# Designing a minibinder against a nuclear transport factor 2 family protein

The target, a nuclear transport factor 2 family protein from Pseudomonadota, has this sequence: MMSADISTSYLRSFSSGDPIVVANHVTDDFENNQMGVFGESIKGKTAYIQRLKPFLAKFKDLRYSTSNIIAEAEKVALAYDMTCSVDEHPIRMQGVMMITISDGLIRERSDYWDGLSFLMQTGMF

The 93-residue minibinder starts as: MEEDSDEDDEEKEEKRRRLSGKVAKLLEENKKINKEVPTEIKKYKEKRKKGDGEDSKEDRKDFLRKLRKLSKKHHKNFRKIIKYLRKLQKLQN

Predicted starting complex, target first:
Amino acid sequence: MMSADISTSYLRSFSSGDPIVVANHVTDDFENNQMGVFGESIKGKTAYIQRLKPFLAKFKDLRYSTSNIIAEAEKVALAYDMTCSVDEHPIRMQGVMMITISDGLIRERSDYWDGLSFLMQTGMF
Amino acid sequence: MEEDSDEDDEEKEEKRRRLSGKVAKLLEENKKINKEVPTEIKKYKEKRKKGDGEDSKEDRKDFLRKLRKLSKKHHKNFRKIIKYLRKLQKLQN
Repeated sequence: MMSADISTSYLRSFSSGDPIVVANHVTDDFENNQMGVFGESIKGKTAYIQRLKPFLAKFKDLRYSTSNIIAEAEKVALAYDMTCSVDEHPIRMQGVMMITISDGLIRERSDYWDGLSFLMQTGMF
Repeated sequence: MEEDSDEDDEEKEEKRRRLSGKVAKLLEENKKINKEVPTEIKKYKEKRKKGDGEDSKEDRKDFLRKLRKLSKKHHKNFRKIIKYLRKLQKLQN
């Protein structure tokens, strides 16, 4: 499977709302680097599952739409739009993601989402 | 001409390297901005709790001005990153 396909399959799995379905796309030593405002990074699939549980419960109807995908061997860079609902309010965020694949699974993800524009528009601080 | 084709490949590779470097630099700038924002929010919330009453309107104005400046820089960098990723995608094929 090409690295781009692995990456898009991973992001599409967030719409399942199931932490295990999402985490099945990553390695045991997965590193999730959250580079946006208030982002908290984690290491390890087990820690990732524990973080995904409250995240997927809060961010309802989550859907990624990806564009400008660049894949070179095991590395992928992409732009995305993400939509969801939080407490019945529609949310849309944009971002850039850098992904490294190992043995067909995602080993590392660095997520640069533009949450600051969202905070300034909504006043949610 | 055949030499033009070879120069095109070399020019594409050099452009790819330059664009990738620009993306990395902008991502690092935004990472730094994103680390600065929580600190500024915390400072403002703590100042508001102390009840600096008469200056609270001006403090809020100064705080919002600072956040708007950081947000504009972050968003401008983000738009450039997207533009460069689009160019890199075109160079890949």

The site spans target strands bearing I70, V96 and Y112, a loop from M35 to F38, and a hydrophobic patch of L116, M120 and F125, with acidic D114 nearby. The binder lays two helices across it. Every structure and binding effect here comes from computation, with nothing measured. Each mutant is made from, and compared with, the best design so far, and swaps always name binder residues.

## Around target Y112, F125 and I70

What does L27→F do in helix 1?

Prediction: The mutant is far less likely to bind, by the model, and is dropped. Leucine rests against target M98 and Y112, whereas the phenylalanine mutant has no reliable docked position. The ring may be hard to accommodate in this version of the binder.

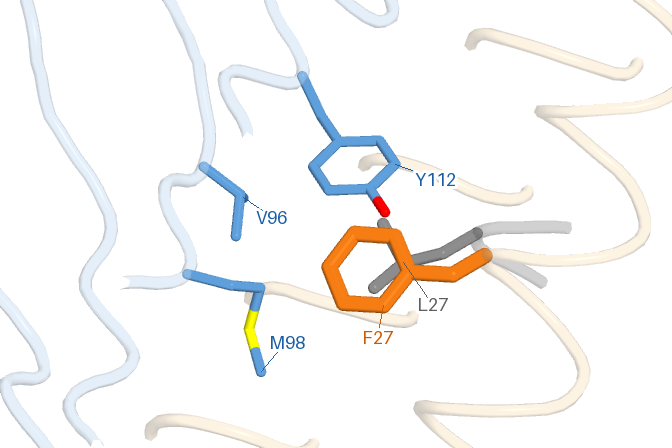
L27→F near target V96, M98 and Y112, with the old side chain gray, the new one orange and target residues blue. Each close-up shows one of several predicted models, with close polar atoms joined by dashes; the text goes by what most predictions agree on, which may be fewer bonds.

What happens with L67→F and R68→E together in helix 2?

Prediction: The pair is predicted to bind more weakly and is set aside. The ring adds target L116 and L119 to leucine's partners, M120 and F125. However, glutamate gives up arginine's light touch on target M120, and binder L27 leaves target M98.

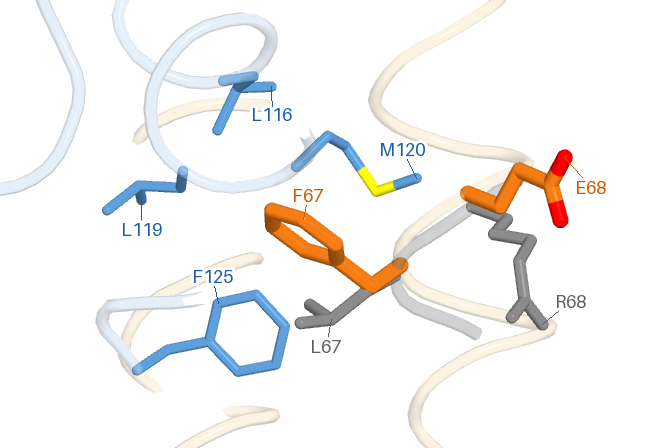
L67→F and R68→E beside target L116, L119, M120 and F125.

And L67→F alone?

Prediction: This mutant is predicted to bind more tightly and becomes the best design so far. Phenylalanine meets the same target M120 and F125 as leucine, perhaps covering their greasy surfaces more fully. The comparison points to R68→E as the liability in the previous pair.

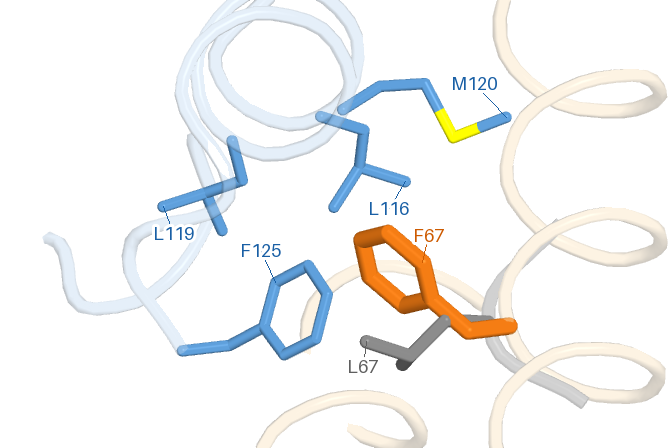
L67→F beside target L116, L119, M120 and F125.

How does F63→H fare with L88→F?

Prediction: The modelled interaction gets weaker, so neither swap stays. The more polar histidine loses phenylalanine's contact with target F125, while position 88 meets target I70 either way. Binder Q92 also loses its hydrogen bond to the backbone of target A71. Lost ring packing is a plausible cause, though the swaps are not separated.

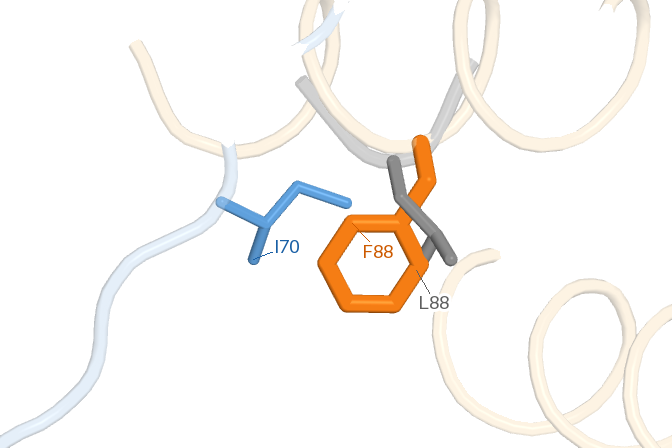
L88→F next to target I70.

What about R60→F in helix 2?

Prediction: It is predicted to bind much worse and is discarded. Neither side chain keeps contact with the target, so direct contacts do not explain this. Trading a charge for an exposed ring might disturb the binder itself.

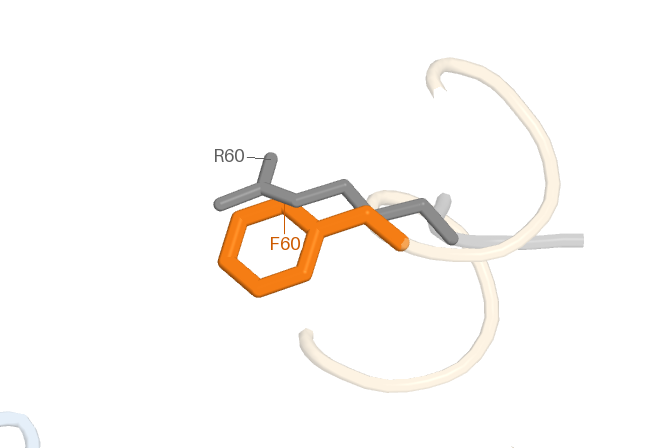
R60→F, with no target residue close enough to draw.

## Helix 2 along the target's strands

What follows from F78→L?

Prediction: The modelled interaction gets stronger, and this is now the best design so far. Leucine retains target Q94, G95 and D114 but releases V96. Meanwhile, binder F67 and S71 gain contact with target L116, and binder H75 hydrogen-bonds to target D114. A smaller hydrophobic side chain may let the helix settle more closely.

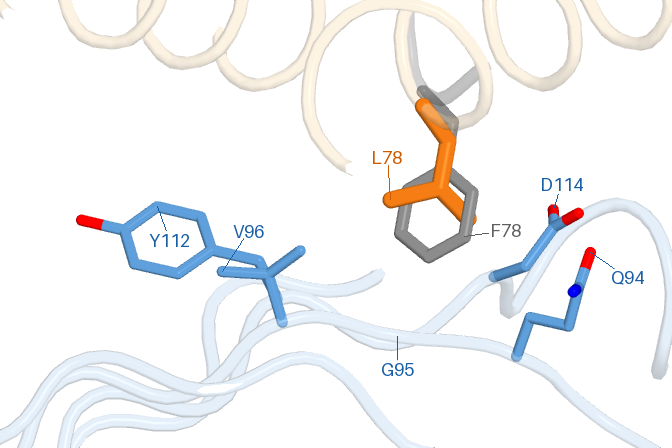
F78→L among target Q94, G95, V96, Y112 and D114.

How does the design respond to L78→N with Q92→V?

Prediction: The mutant is predicted to bind far more weakly and is dropped. Asparagine loses target Q94 and G95 and only grazes D114, while binder H74 and H75 both lose their hydrogen bonds to that aspartate. Valine cannot make glutamine's side-chain bond to the backbone of target A71. Either swap could be responsible.

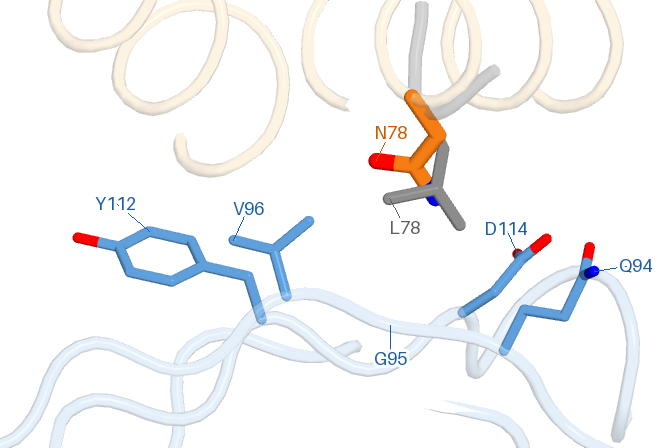
L78→N among target Q94, G95, V96, Y112 and D114.

What comes of L64→D with Q92→F?

Prediction: This pair is less likely to bind, by the model, and is not kept. Aspartate, a poor match for a hydrophobic patch, abandons leucine's contact with target F125. Phenylalanine at 92 leans on target I70 but forfeits the bond to A71. The cost cannot be divided between them.

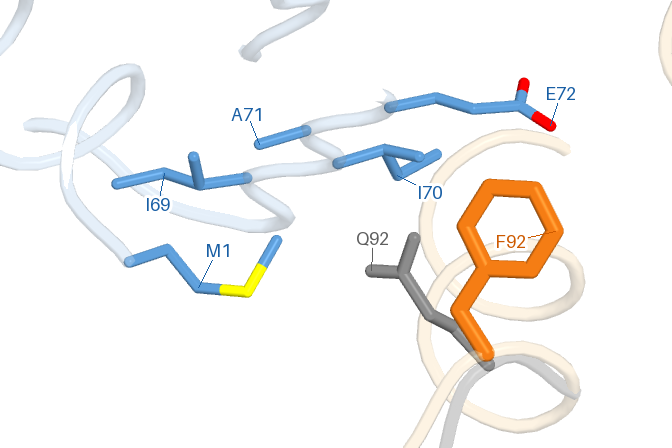
Q92→F near target I69, I70, A71 and E72.

## The target's F38 loop, L116 helix and sheet

What is the effect of P38→E and E46→K in helix 1?

Prediction: The mutant is predicted to bind better and becomes the best design so far. Glutamate preserves proline's packing against target V37 and F38 and adds a hydrogen bond to the F38 backbone. Position 46 has no lasting target contact before or after. The new bond may help, as may removing a proline from a helix, but neither swap is tested alone.

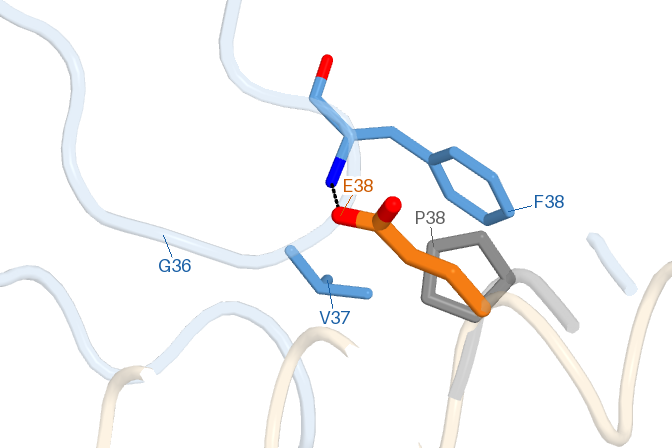
P38→E beside target G36, V37 and F38.

What does S71→T do in helix 2?

Prediction: Modelled binding is about the same, and serine stays. Threonine's extra methyl group adds target M120 to the existing L116 contact, but binder F67 loses L116 and binder V37 loses target V37. These changes may cancel.

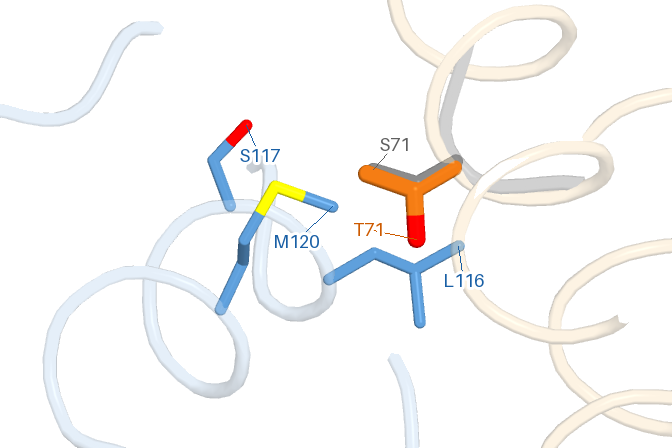
S71→T facing target L116, S117 and M120.

How about L85→K, further along that helix?

Prediction: The modelled interaction gets much weaker, and the swap is rejected. Leucine sits on target I70 and V96, whereas lysine leaves both for A77. Binder H74 also parts from target D114. A charge over this hydrophobic stretch of sheet probably shifts the whole binder.

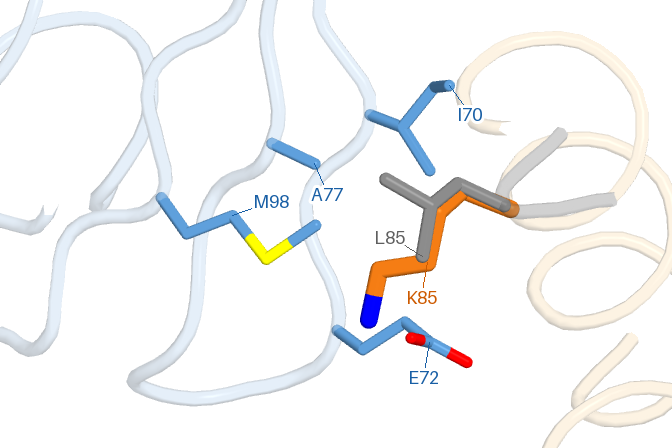
L85→K near target I70, E72, A77 and M98, with the old binder laid onto the new pose.

What results from S71→I with Q92→R?

Prediction: The pair is predicted to bind far worse and is left behind. Isoleucine reaches target L116 and M120, as threonine does, but is bulkier. Arginine merely brushes target I70, A71 and E72, losing glutamine's bond to the A71 backbone. Crowding, the lost bond or both could be to blame.

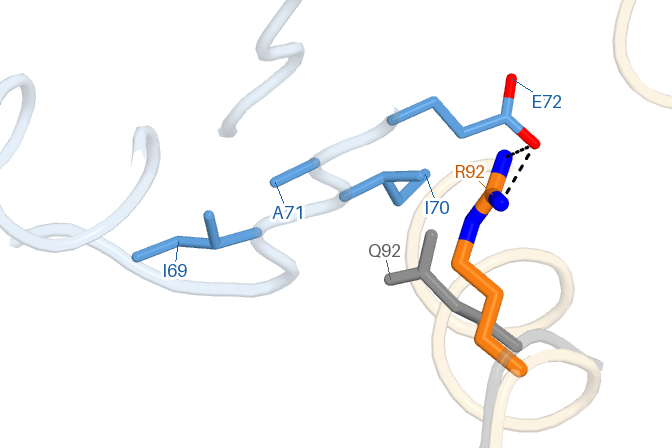
Q92→R near target I69, I70, A71 and E72.

And V37→A with S71→A?

Prediction: This mutant is predicted to bind more tightly and takes over as the best design so far. Alanine at 37 keeps target L116 but lets go of target V37, and alanine at 71 only skims L116 and M120. Reduced contact does not explain the gain. Small side chains may fit around L116 more easily, and alanine favors helices, but the credit belongs to the pair.

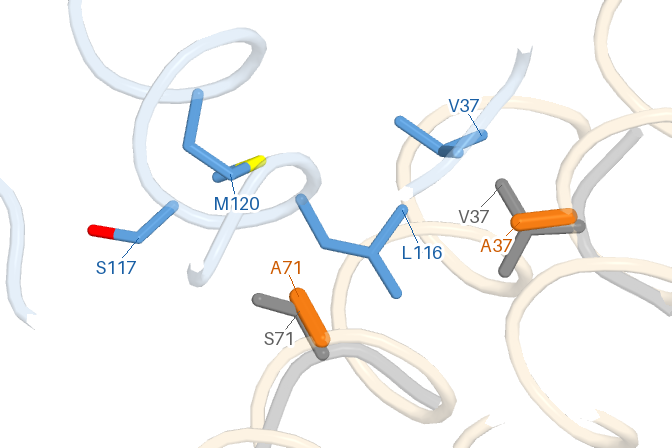
V37→A and S71→A around target V37, L116, S117 and M120.

## Target Y112 and the polar contacts of helix 2

What does L27→F do now, paired with K31→Q?

Prediction: The modelled interaction is essentially unchanged, and the pair is not adopted. Phenylalanine keeps target Y112 and adds V96, which binder I81 loses. Glutamine meets target M35 just as lysine does. The earlier failure of L27→F therefore seems to depend on context, either residue 31 or the swaps kept since.

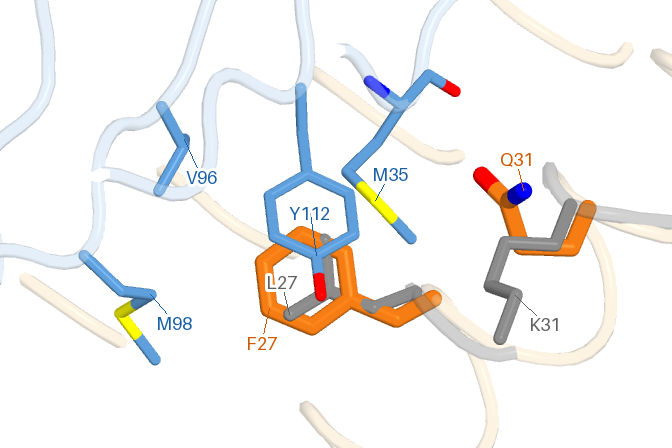
L27→F and K31→Q near target M35, V96, M98 and Y112.

How does L27→A fare with Q92→N?

Prediction: The mutant is predicted to bind worse and is dropped. Alanine still touches target Y112, with less surface to offer. Asparagine, one carbon shorter than glutamine, misses the backbone of target A71 and hardly reaches I70. Reach may matter at 92, though this swap too has a partner.

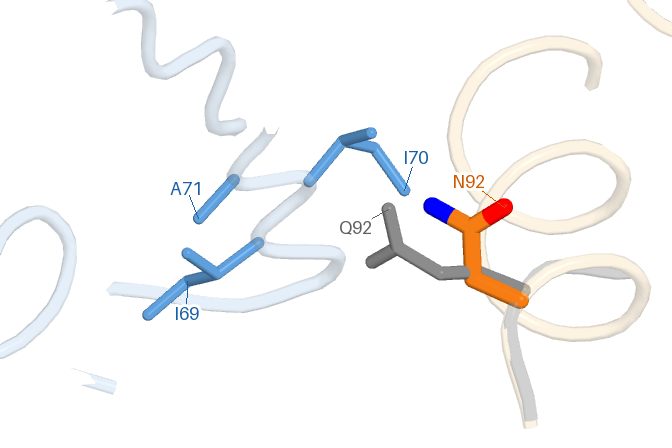
Q92→N near target I69, I70 and A71.

What happens with H75→T and Q89→K?

Prediction: The pair is about as likely to bind, by the model, and is not carried forward. Threonine takes over histidine's hydrogen bond to target D114. Lysine, like glutamine, lies against target N68 and bonds to the I69 backbone. Binder R16 loses its salt bridge with target E72, at no evident net cost.

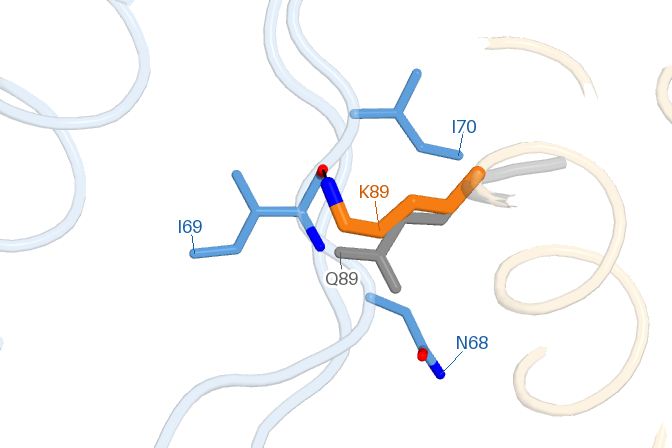
Q89→K beside target N68, I69 and I70.

And Q89→K by itself?

Prediction: Modelled binding again stays about level, so glutamine remains. Lysine loses the contact with target N68 but keeps the bond to the I69 backbone. Either long hydrogen-bond donor apparently serves, which suggests that H75→T is also close to neutral.

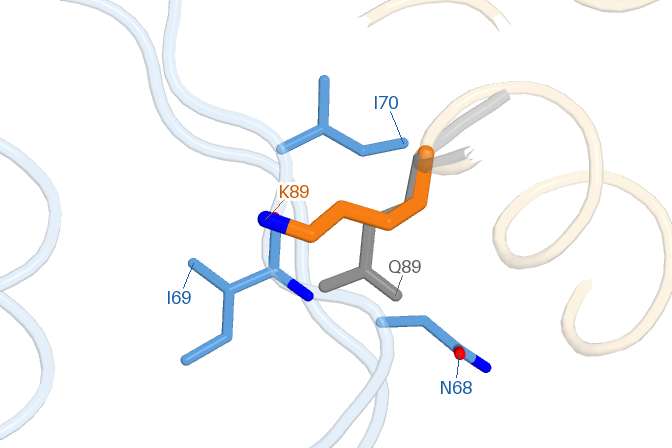
Q89→K beside target N68, I69 and I70.

## What this target wants

The overall best design carries V37→A, P38→E, E46→K, L67→F, S71→A and F78→L. It is predicted to bind far better than the start, with a confidently modelled interface.

Its sequence is: MEEDSDEDDEEKEEKRRRLSGKVAKLLEENKKINKEAETEIKKYKKKRKKGDGEDSKEDRKDFLRKFRKLAKKHHKNLRKIIKYLRKLQKLQN

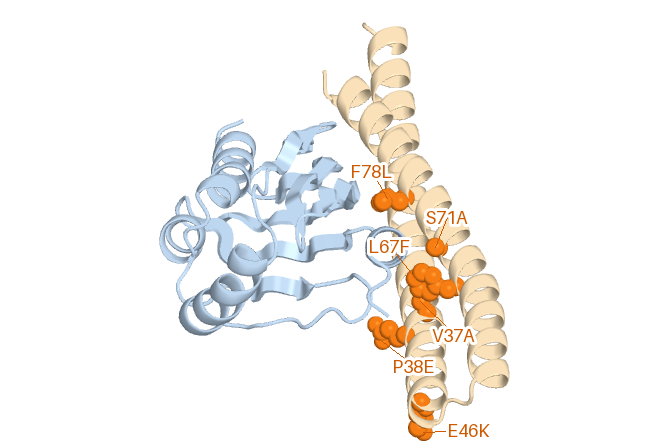
The whole final complex, with the target pale blue, the binder pale orange and side chains that differ from the start as orange spheres.

The predictions favor hydrophobic side chains sized to their place. Single swaps support phenylalanine at binder 67 against the target's M120 and F125, leucine at 78 over target Q94 and G95, and leucine at 85 on target I70 and V96. Paired swaps suggest keeping binder F63 and L64 on target F125, a sizeable hydrophobic residue at 27 against target Y112, and alanines at 37 and 71 around target L116.

Around that core, the predictions favor hydrogen bonds from binder 74 and 75 to target D114, and from binder E38, Q89 and Q92 to the target backbone at F38, I69 and A71. Positions 75 and 89 tolerate other donors, while every mutant replacing Q92 fares worse, always alongside another swap.

The predictions argue against a charge at binder 85, glutamate at 68 and a ring at 60, and less directly against polar residues at 63, 64 and 78 or a bulky one at 71. Touching more of the target is no guarantee of tighter predicted binding.